The target is proteasome assembly chaperone 3 from Sordariomycetes.

Target sequence: MATNQNEVVQVSIPLPRSLDTRIFIRLATQAKALVLSLTTASQEELGAPRPMGSFVYALPDRFNPQQAIATTLFSAESSLEFTTRVAKLVARKTQLPVYVTNSISLESTGMGGTVEEEMEAFKGVAEAIISNLPKTVLPS

Starting binder: MKEIKKFAKEFVRFAKKYGKLPLVENGEEEKLSEEEKALQKEMDDFLKTIHKIFSEGTEEEREYLIYLLQNAEELLKEED

Backbone model:
Amino acid sequence: MATNQNEVVQVSIPLPRSLDTRIFIRLATQAKALVLSLTTASQEELGAPRPMGSFVYALPDRFNPQQAIATTLFSAESSLEFTTRVAKLVARKTQLPVYVTNSISLESTGMGGTVEEEMEAFKGVAEAIISNLPKTVLPS
Amino acid sequence: MKEIKKFAKEFVRFAKKYGKLPLVENGEEEKLSEEEKALQKEMDDFLKTIHKIFSEGTEEEREYLIYLLQNAEELLKEED
């Protein structure tokens, strides 16, 4: 049986209250770390380049295991907070280093990215990531 | 350290130009062109190297790479 090193999961979920835009999630396992890539695209945007967005590195906090420490590597101002929240969540859940790139745009939500729409998007992304974590990276 | 700086320049140039990620789900990988597959592999290779430096490098090497990425615009202005 093939090893599960470099395992990749790719899924998409709807962007909140959007008719045709989806959030695409790529989750890769590399050498006891997780690499997450998040972006939005509509059908018309498939095949077009996307910026990488914000790039955040998170580690679990050894002294406070229900917390994580995040370091911003690149900042795209509009996406940094969302990216940091995702990175910290996954680092806490898996107890592994996590790298997240994120260029999710909330402009195509029903109300253009209200706080409620952002919270709904975060909950959906978090649920999709956690549901698709490989068993090899889940804490015992 | 000169090797880390060269790597960081290459990564930042790549990320600004070809930061696109494949927009497919599992089971749809055949929809990707050969060019898209190559770009995905190149990005994965960059990230693998970053992780190797962060996990196996010295504290000085990690801090230097972080500094370079956080100052990517200045890094791109340098000729070398």
């Amino acid at each position: 049986m093939a090893t599960n090193q470099n395992e990749v999961v790719q899924v998409s979920i709807p962007l909140p209250r959007s008719l045709d835009t989806r959030i695409f999630i790529r989750l890769a396992t590399q050498a006891k770390a997780l690499v997450l890539s998040l972006t939005t695209a509509s059908q018309e945007e498939l095949g077009a380049p996307r910026p990488m967005g914000s790039f955040v590195y998170a580690l679990p906090d050894r002294f406070n295991p229900q917390q994580a420490i995040a370091t911003t590597l690149f900042s795209a101002e509009s996406s940094l907070e969302f990216t940091t929240r995702v990175a910290k969540l996954v680092a806490r859940k898996t107890q592994l280093p996590v790298y997240v790139t994120n260029s999710i745009s909330l402009e195509s939500t029903g109300m253009g990215g209200t706080v409620e729409e952002e919270m709904e998007a975060f909950k959906g992304v978090a649920e999709a990531i956690i549901s698709n974590l490989p068993k090899t990276v889940l804490p015992s | 350290m000169k090797e880390i700086k060269k790597f960081a320049k290459e990564f930042v140039r790549f990320a600004k130009k070809y930061g696109k990620l494949p927009l497919v789900e599992n089971g749809e990988e055949e929809k990707l062109s050969e060019e898209e597959k190559a770009l995905q592999k190149e990005m994965d290779d960059f990230l693998k190297t970053i992780h190797k430096i962060f996990s196996e490098g010295t504290e000085e090497e990690r801090e230097y790479l972080i500094y370079l990425l956080q100052n990517a615009e200045e890094l791109l202005k340098e000729e070398d």

All structures and binding effects described here are computed predictions, not laboratory measurements.

Binder L69, in helix 3, rests against target L73 and F74. Would the L69R mutant outcompete the starting binder?

Prediction: No, plausibly it would lose badly. No reliable binding pose emerges, probably because a charged arginine suits this hydrophobic patch poorly.

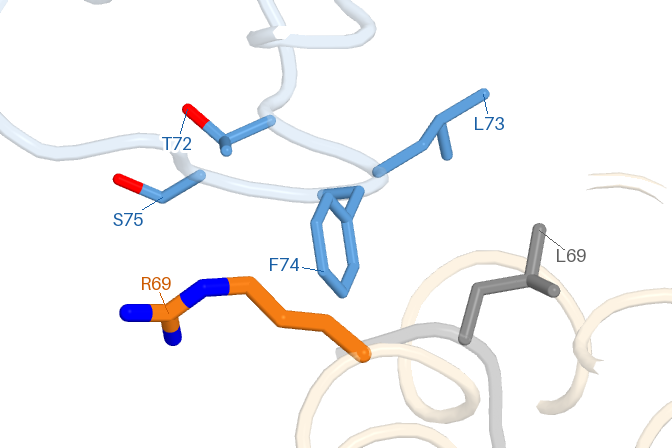
L69R near target L73 and F74, with the old side chain gray, the new one orange and target residues blue. Each close-up shows one of several predicted models, with close polar atoms joined by dashes; the text follows the consensus of the predictions, so the two can differ.

Binder Q40, in helix 2, only grazes target Q10 and R26. Is there any binding benefit from Q40E?

Prediction: None. It is a severe liability, leaving the binder's placement uncertain. Such faint contacts do not explain the loss.

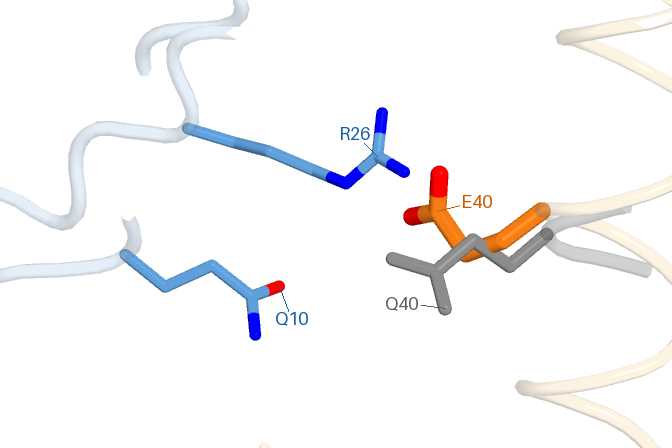
Q40E, overlaid on the earlier pose, near target Q10 and R26.

Binder D44 (helix 2) forms a salt bridge with target R26, and binder A72 (helix 4) touches target F74. Would binding be better or worse after D44E and A72T?

Prediction: Far worse, apparently, with no dependable pose. Longer glutamate may misalign the salt bridge, or branched threonine may crowd the target's ring.

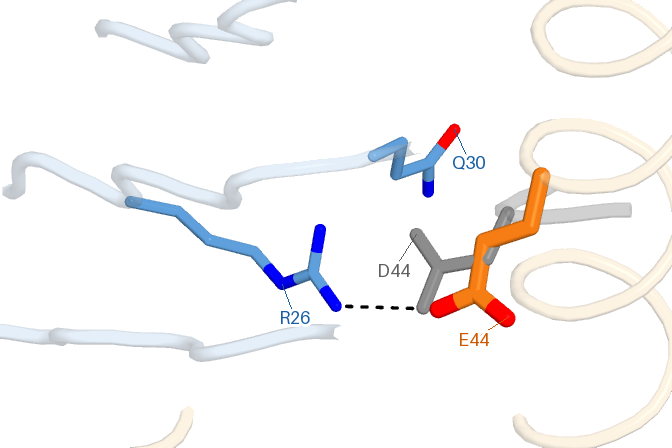
D44E beside target R26 and Q30.

Binder L47, in helix 2, lies against target F55. Would the L47M mutant outcompete the parent sequence, the best design so far?

Prediction: Yes, plausibly it would. M47 reaches target V35 and Y99 as well as F55, and binder L21 now meets target R26. Flexible methionine likely fits these hydrophobic strands more fully. L47M joins the parent sequence.

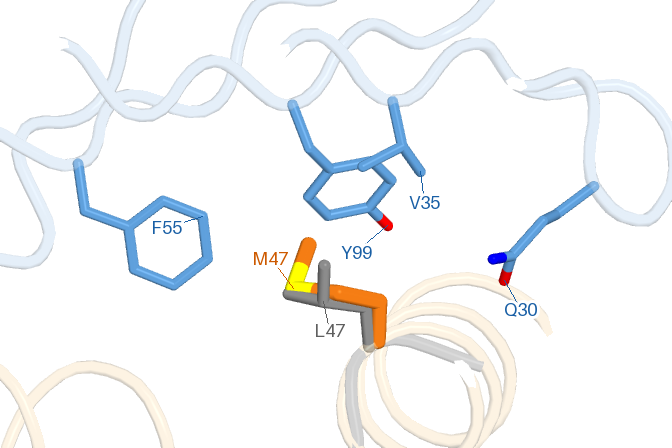
L47M among target V35, F55 and Y99.

Binder F54 (helix 2) nestles among target Y57, L73 and Y99, while binder L69 covers target L73 and F74. Is there any benefit from F54Y with L69Q?

Prediction: None. The pair is a major liability, with no convincing pose. Both substitutions bring polar groups into hydrophobic contacts, so either could be responsible.

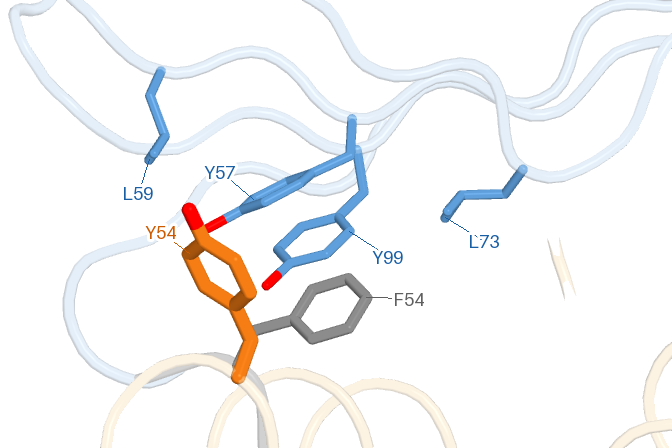
F54Y, overlaid on the earlier pose, near target Y57, L73 and Y99.

Binder A72 now just brushes target F74. Would binding be better or worse after A72H?

Prediction: Neither, it should be similar. Histidine makes fuller contact with target F74, seemingly to little advantage, and is not kept.

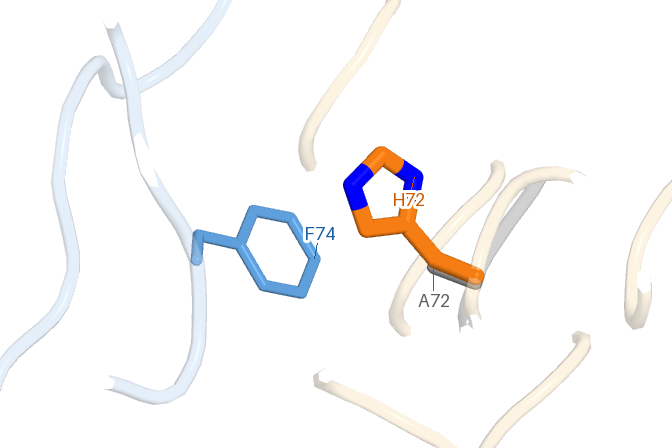
A72H beside target F74.

Binder loop residue K20 lies along target A48, P49 and R50, and the backbone of binder K48 (helix 2) hydrogen-bonds to target Q30. Would a mutant with K20A and K48A outcompete the parent sequence?

Prediction: Yes, plausibly. Binder A20 touches target R50 and bonds with it backbone to backbone. The backbones of binder A48 and now D44 bond to target Q30, while binder L21 leaves target R26. Shedding positive charge near target arginines may help, though neither substitution is tested alone. Both are kept.

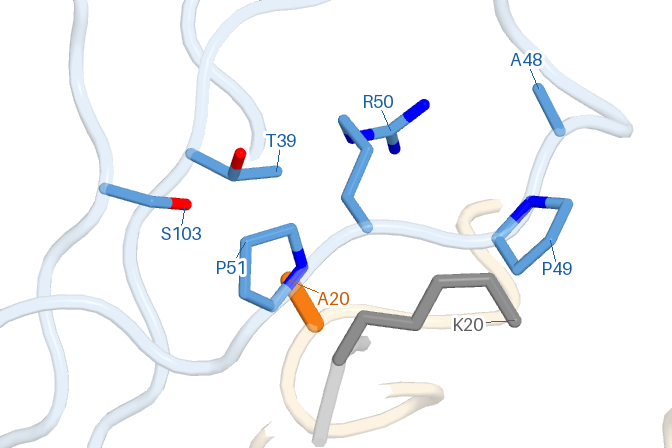
K20A along target A48, P49 and R50.

Binder K16 (helix 1) skims target P51, and binder A72 sits against target F74. Is there any benefit from K16E with A72S?

Prediction: Yes, a predicted benefit, and both enter the parent sequence. E16 still skims target P51 and S72 only brushes target F74, so the contacts leave the gain unexplained.

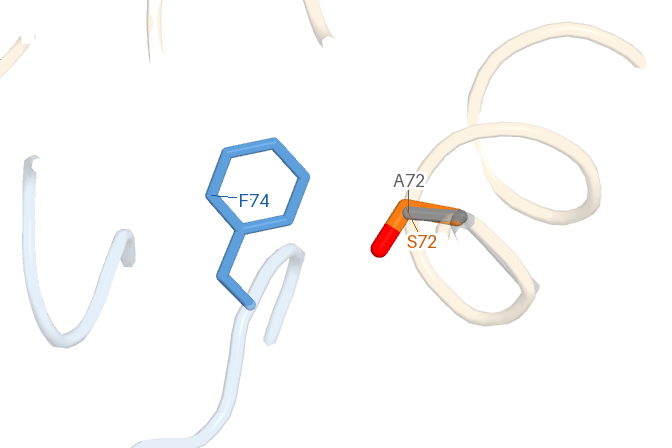
A72S beside target F74.

Binder M43 (helix 2) leans on target M52, while binder R62 (helix 3) has no consistent target contact. Would binding be better or worse after M43N and R62K?

Prediction: Worse, apparently. N43 merely grazes target S37 and M52, and K62 stays unengaged. Lost hydrophobic packing is the likelier cause, although binder M47 gains contact with target M52 and binder K17 a backbone bond with target R50.

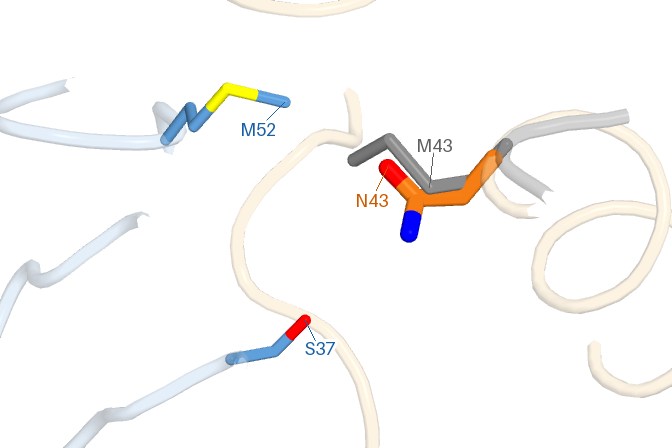
M43N near target S37 and M52.

Binder F11 (helix 1) contacts target M52, F55 and F74, and binder F54 contacts target Y57, L73 and Y99. Would a mutant with F11L and F54M outcompete the parent sequence?

Prediction: No, plausibly it would lose by a wide margin. L11 holds no lasting contact, and M54 keeps target Y57 and Y99 but loses L73. One or both aromatic rings seem necessary to span this surface.

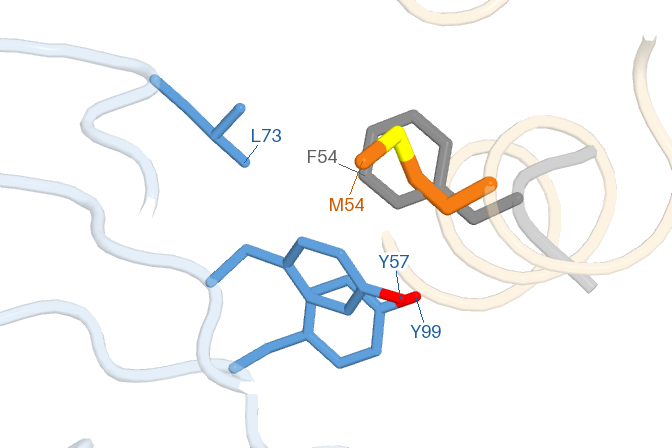
F54M among target Y57, L73 and Y99.

Binder loop residue L23 rests on target F24 and T39, while binder Q40 grazes target Q10 and R26. Is there any benefit from L23M with Q40I?

Prediction: No benefit, no harm. M23 adds target R26 and S37, I40 brushes only R26, and binder H51 settles against target A31. These extra contacts apparently add little, and neither substitution is kept.

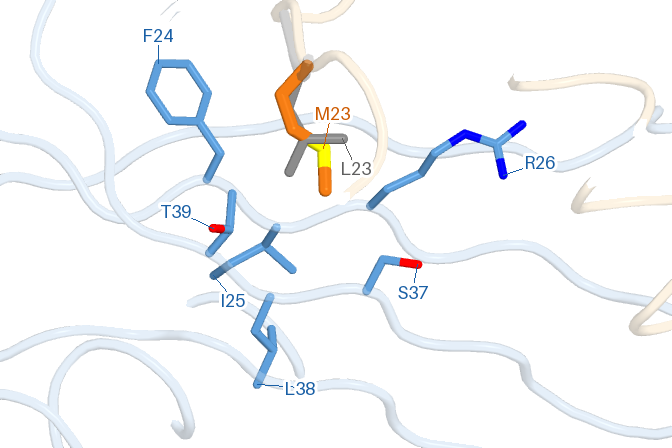
L23M near target F24, R26, S37 and T39.

Would binding be better or worse after L23M alone, replacing the leucine on target F24 and T39?

Prediction: Neither, it should be similar, so the parent sequence stands. M23 again adds target R26 and S37. Binder A15 loses its backbone bond to target M52 and its contact with F74, and binder Y18 leaves target P49. By comparison, Q40I looks neutral too, suggesting that charge is the trouble with Q40E.

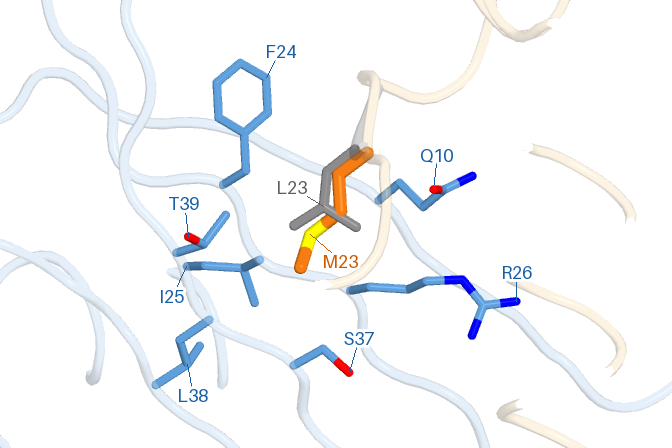
L23M near target Q10, F24, R26, S37 and T39.

Binder Q70 (helix 3) hydrogen-bonds to the backbone of target T72, and both touches and shares a backbone bond with target L73. Would the Q70V mutant outcompete the parent sequence?

Prediction: No, plausibly it would lose. Valine keeps both links to target L73 but cannot bond to T72, the likely cost. Binder A20 gains target T39. Binder A15 and Y18 lose the same contacts as with the neutral L23M, so those losses probably matter little.

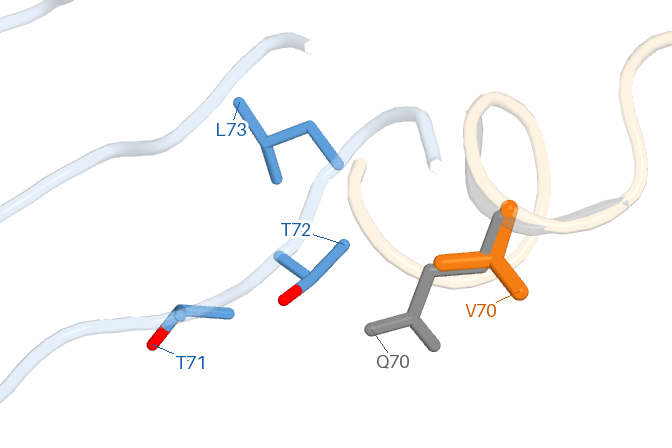
Q70V beside target T71, T72 and L73.

The backbone of binder A48 bonds to target Q30, and binder S72 brushes target F74. Is there any benefit from A48S with S72E?

Prediction: None. The pair is a liability. S48 keeps the bond, and E72 presses against target F74. The shifts at binder A15, Y18 and A20 recur, and binder L23 gains target R50. A carboxylate against a hydrophobic ring may be unfavorable, though A48S could contribute.

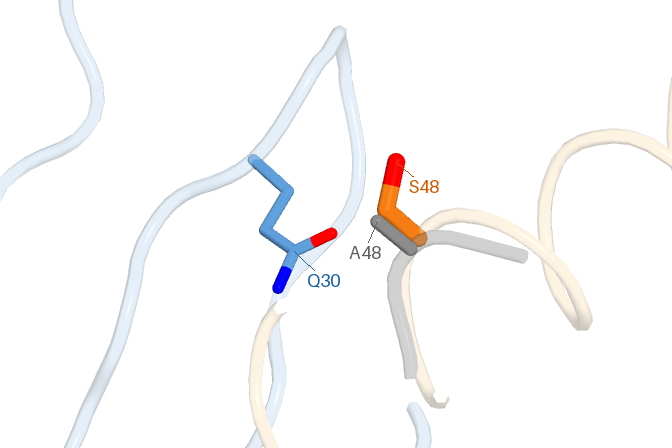
A48S beside target Q30.

Binder F11 sits among target M52, F55 and F74, while binder E36 (helix 2) skims target G47. Would binding be better or worse after F11Y and E36D?

Prediction: Worse, apparently. Y11 keeps target F55 and F74 but loses M52, D36 has no regular contact, and binder A15, Y18 and A20 shift as before. Tyrosine's hydroxyl may suit this nonpolar site poorly, though its effect is not isolated.

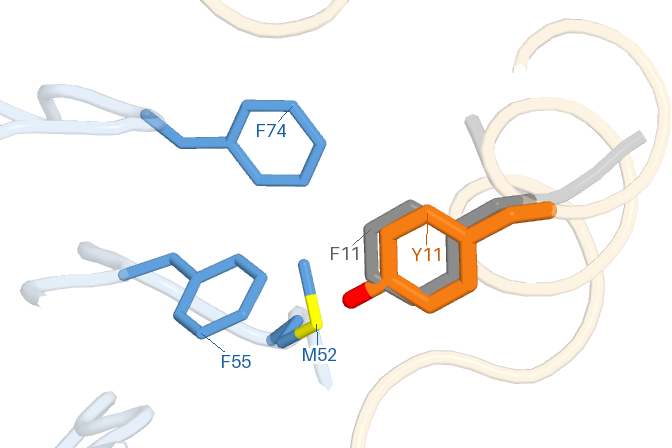
F11Y among target M52, F55 and F74.

Binder H51 (helix 2) touches target A33, P97 and Y99, hydrogen-bonding to Y99 and the A31 backbone. Binder Q70 engages target T72 and L73. Would a mutant with H51W and Q70F outcompete the parent sequence?

Prediction: No, plausibly it would lose heavily. W51 retains the packing but neither hydrogen bond, and F70 retains only the backbone bond to target L73. Target F74 loses binder F11, V12 and A15 while gaining S72. The bulky rings probably sacrifice polar anchors and displace helix 1.

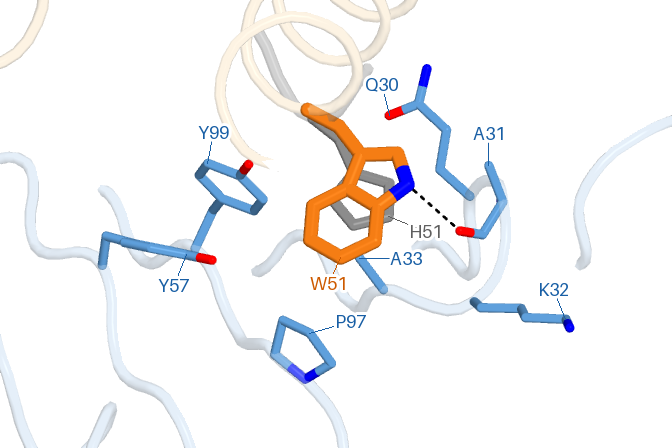
H51W near target A31, A33, P97 and Y99.

Binder V12 (helix 1) touches target F74, and binder M47 covers target V35 and F55. Is there any benefit from V12I with M47T?

Prediction: None. Together they are a serious liability. I12 makes no stable contact, and T47 reaches only target V35. Binder F11 and A15 lose target F74, and binder M43 loses target M52. Short, polar threonine may underfill its site, or larger isoleucine may nudge helix 1 away.

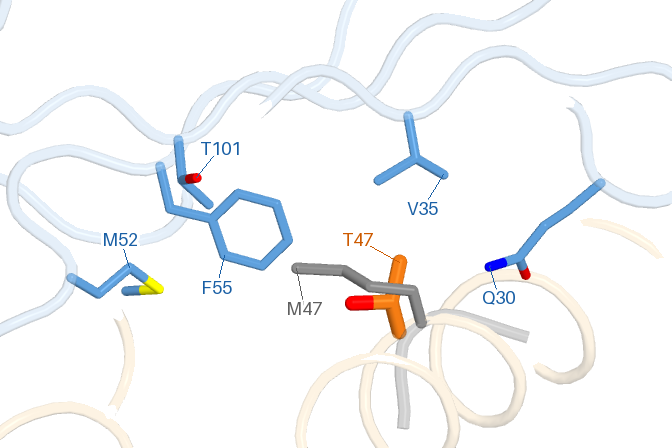
M47T near target V35, M52 and F55.

The best design overall carries K16E, K20A, L47M, K48A and A72S. It has a confidently modelled interface and is predicted to bind far better than the starting binder.

Final binder: MKEIKKFAKEFVRFAEKYGALPLVENGEEEKLSEEEKALQKEMDDFMATIHKIFSEGTEEEREYLIYLLQNSEELLKEED

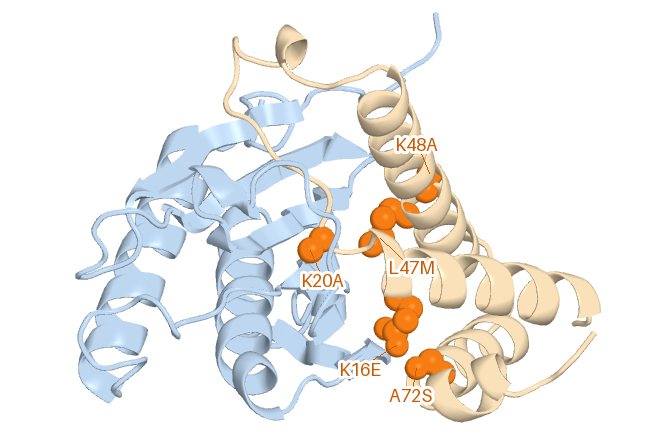
The final complex, with the target pale blue, the binder pale orange and substituted side chains as orange spheres.

What does this target want from a binder?

The predictions favor hydrophobic cover over target V35, M52, F55, Y57, L73, F74 and Y99. The binder supplies it with phenylalanines at 11 and 54, methionines at 43 and 47, and aliphatic V12, A15, I50, I66 and L69.

They also favor keeping the polar anchors: binder H51 to target A31 and Y99, binder Q70 to target T72, and binder D44 to target R26. Binder E25 and N26 bond to target S12 and Q10 but remain untested. Alanines at binder 20 and 48 are favored as a pair, as is E16 with S72, while position 23 accepts leucine or methionine.

The predictions argue against arginine at binder 69, glutamate at 40 and valine at 70. Less certainly, since the evidence comes from paired substitutions, they disfavor added polarity at 11, 43, 47 and 54, bulky rings at 51 and 70, and an acid at 72.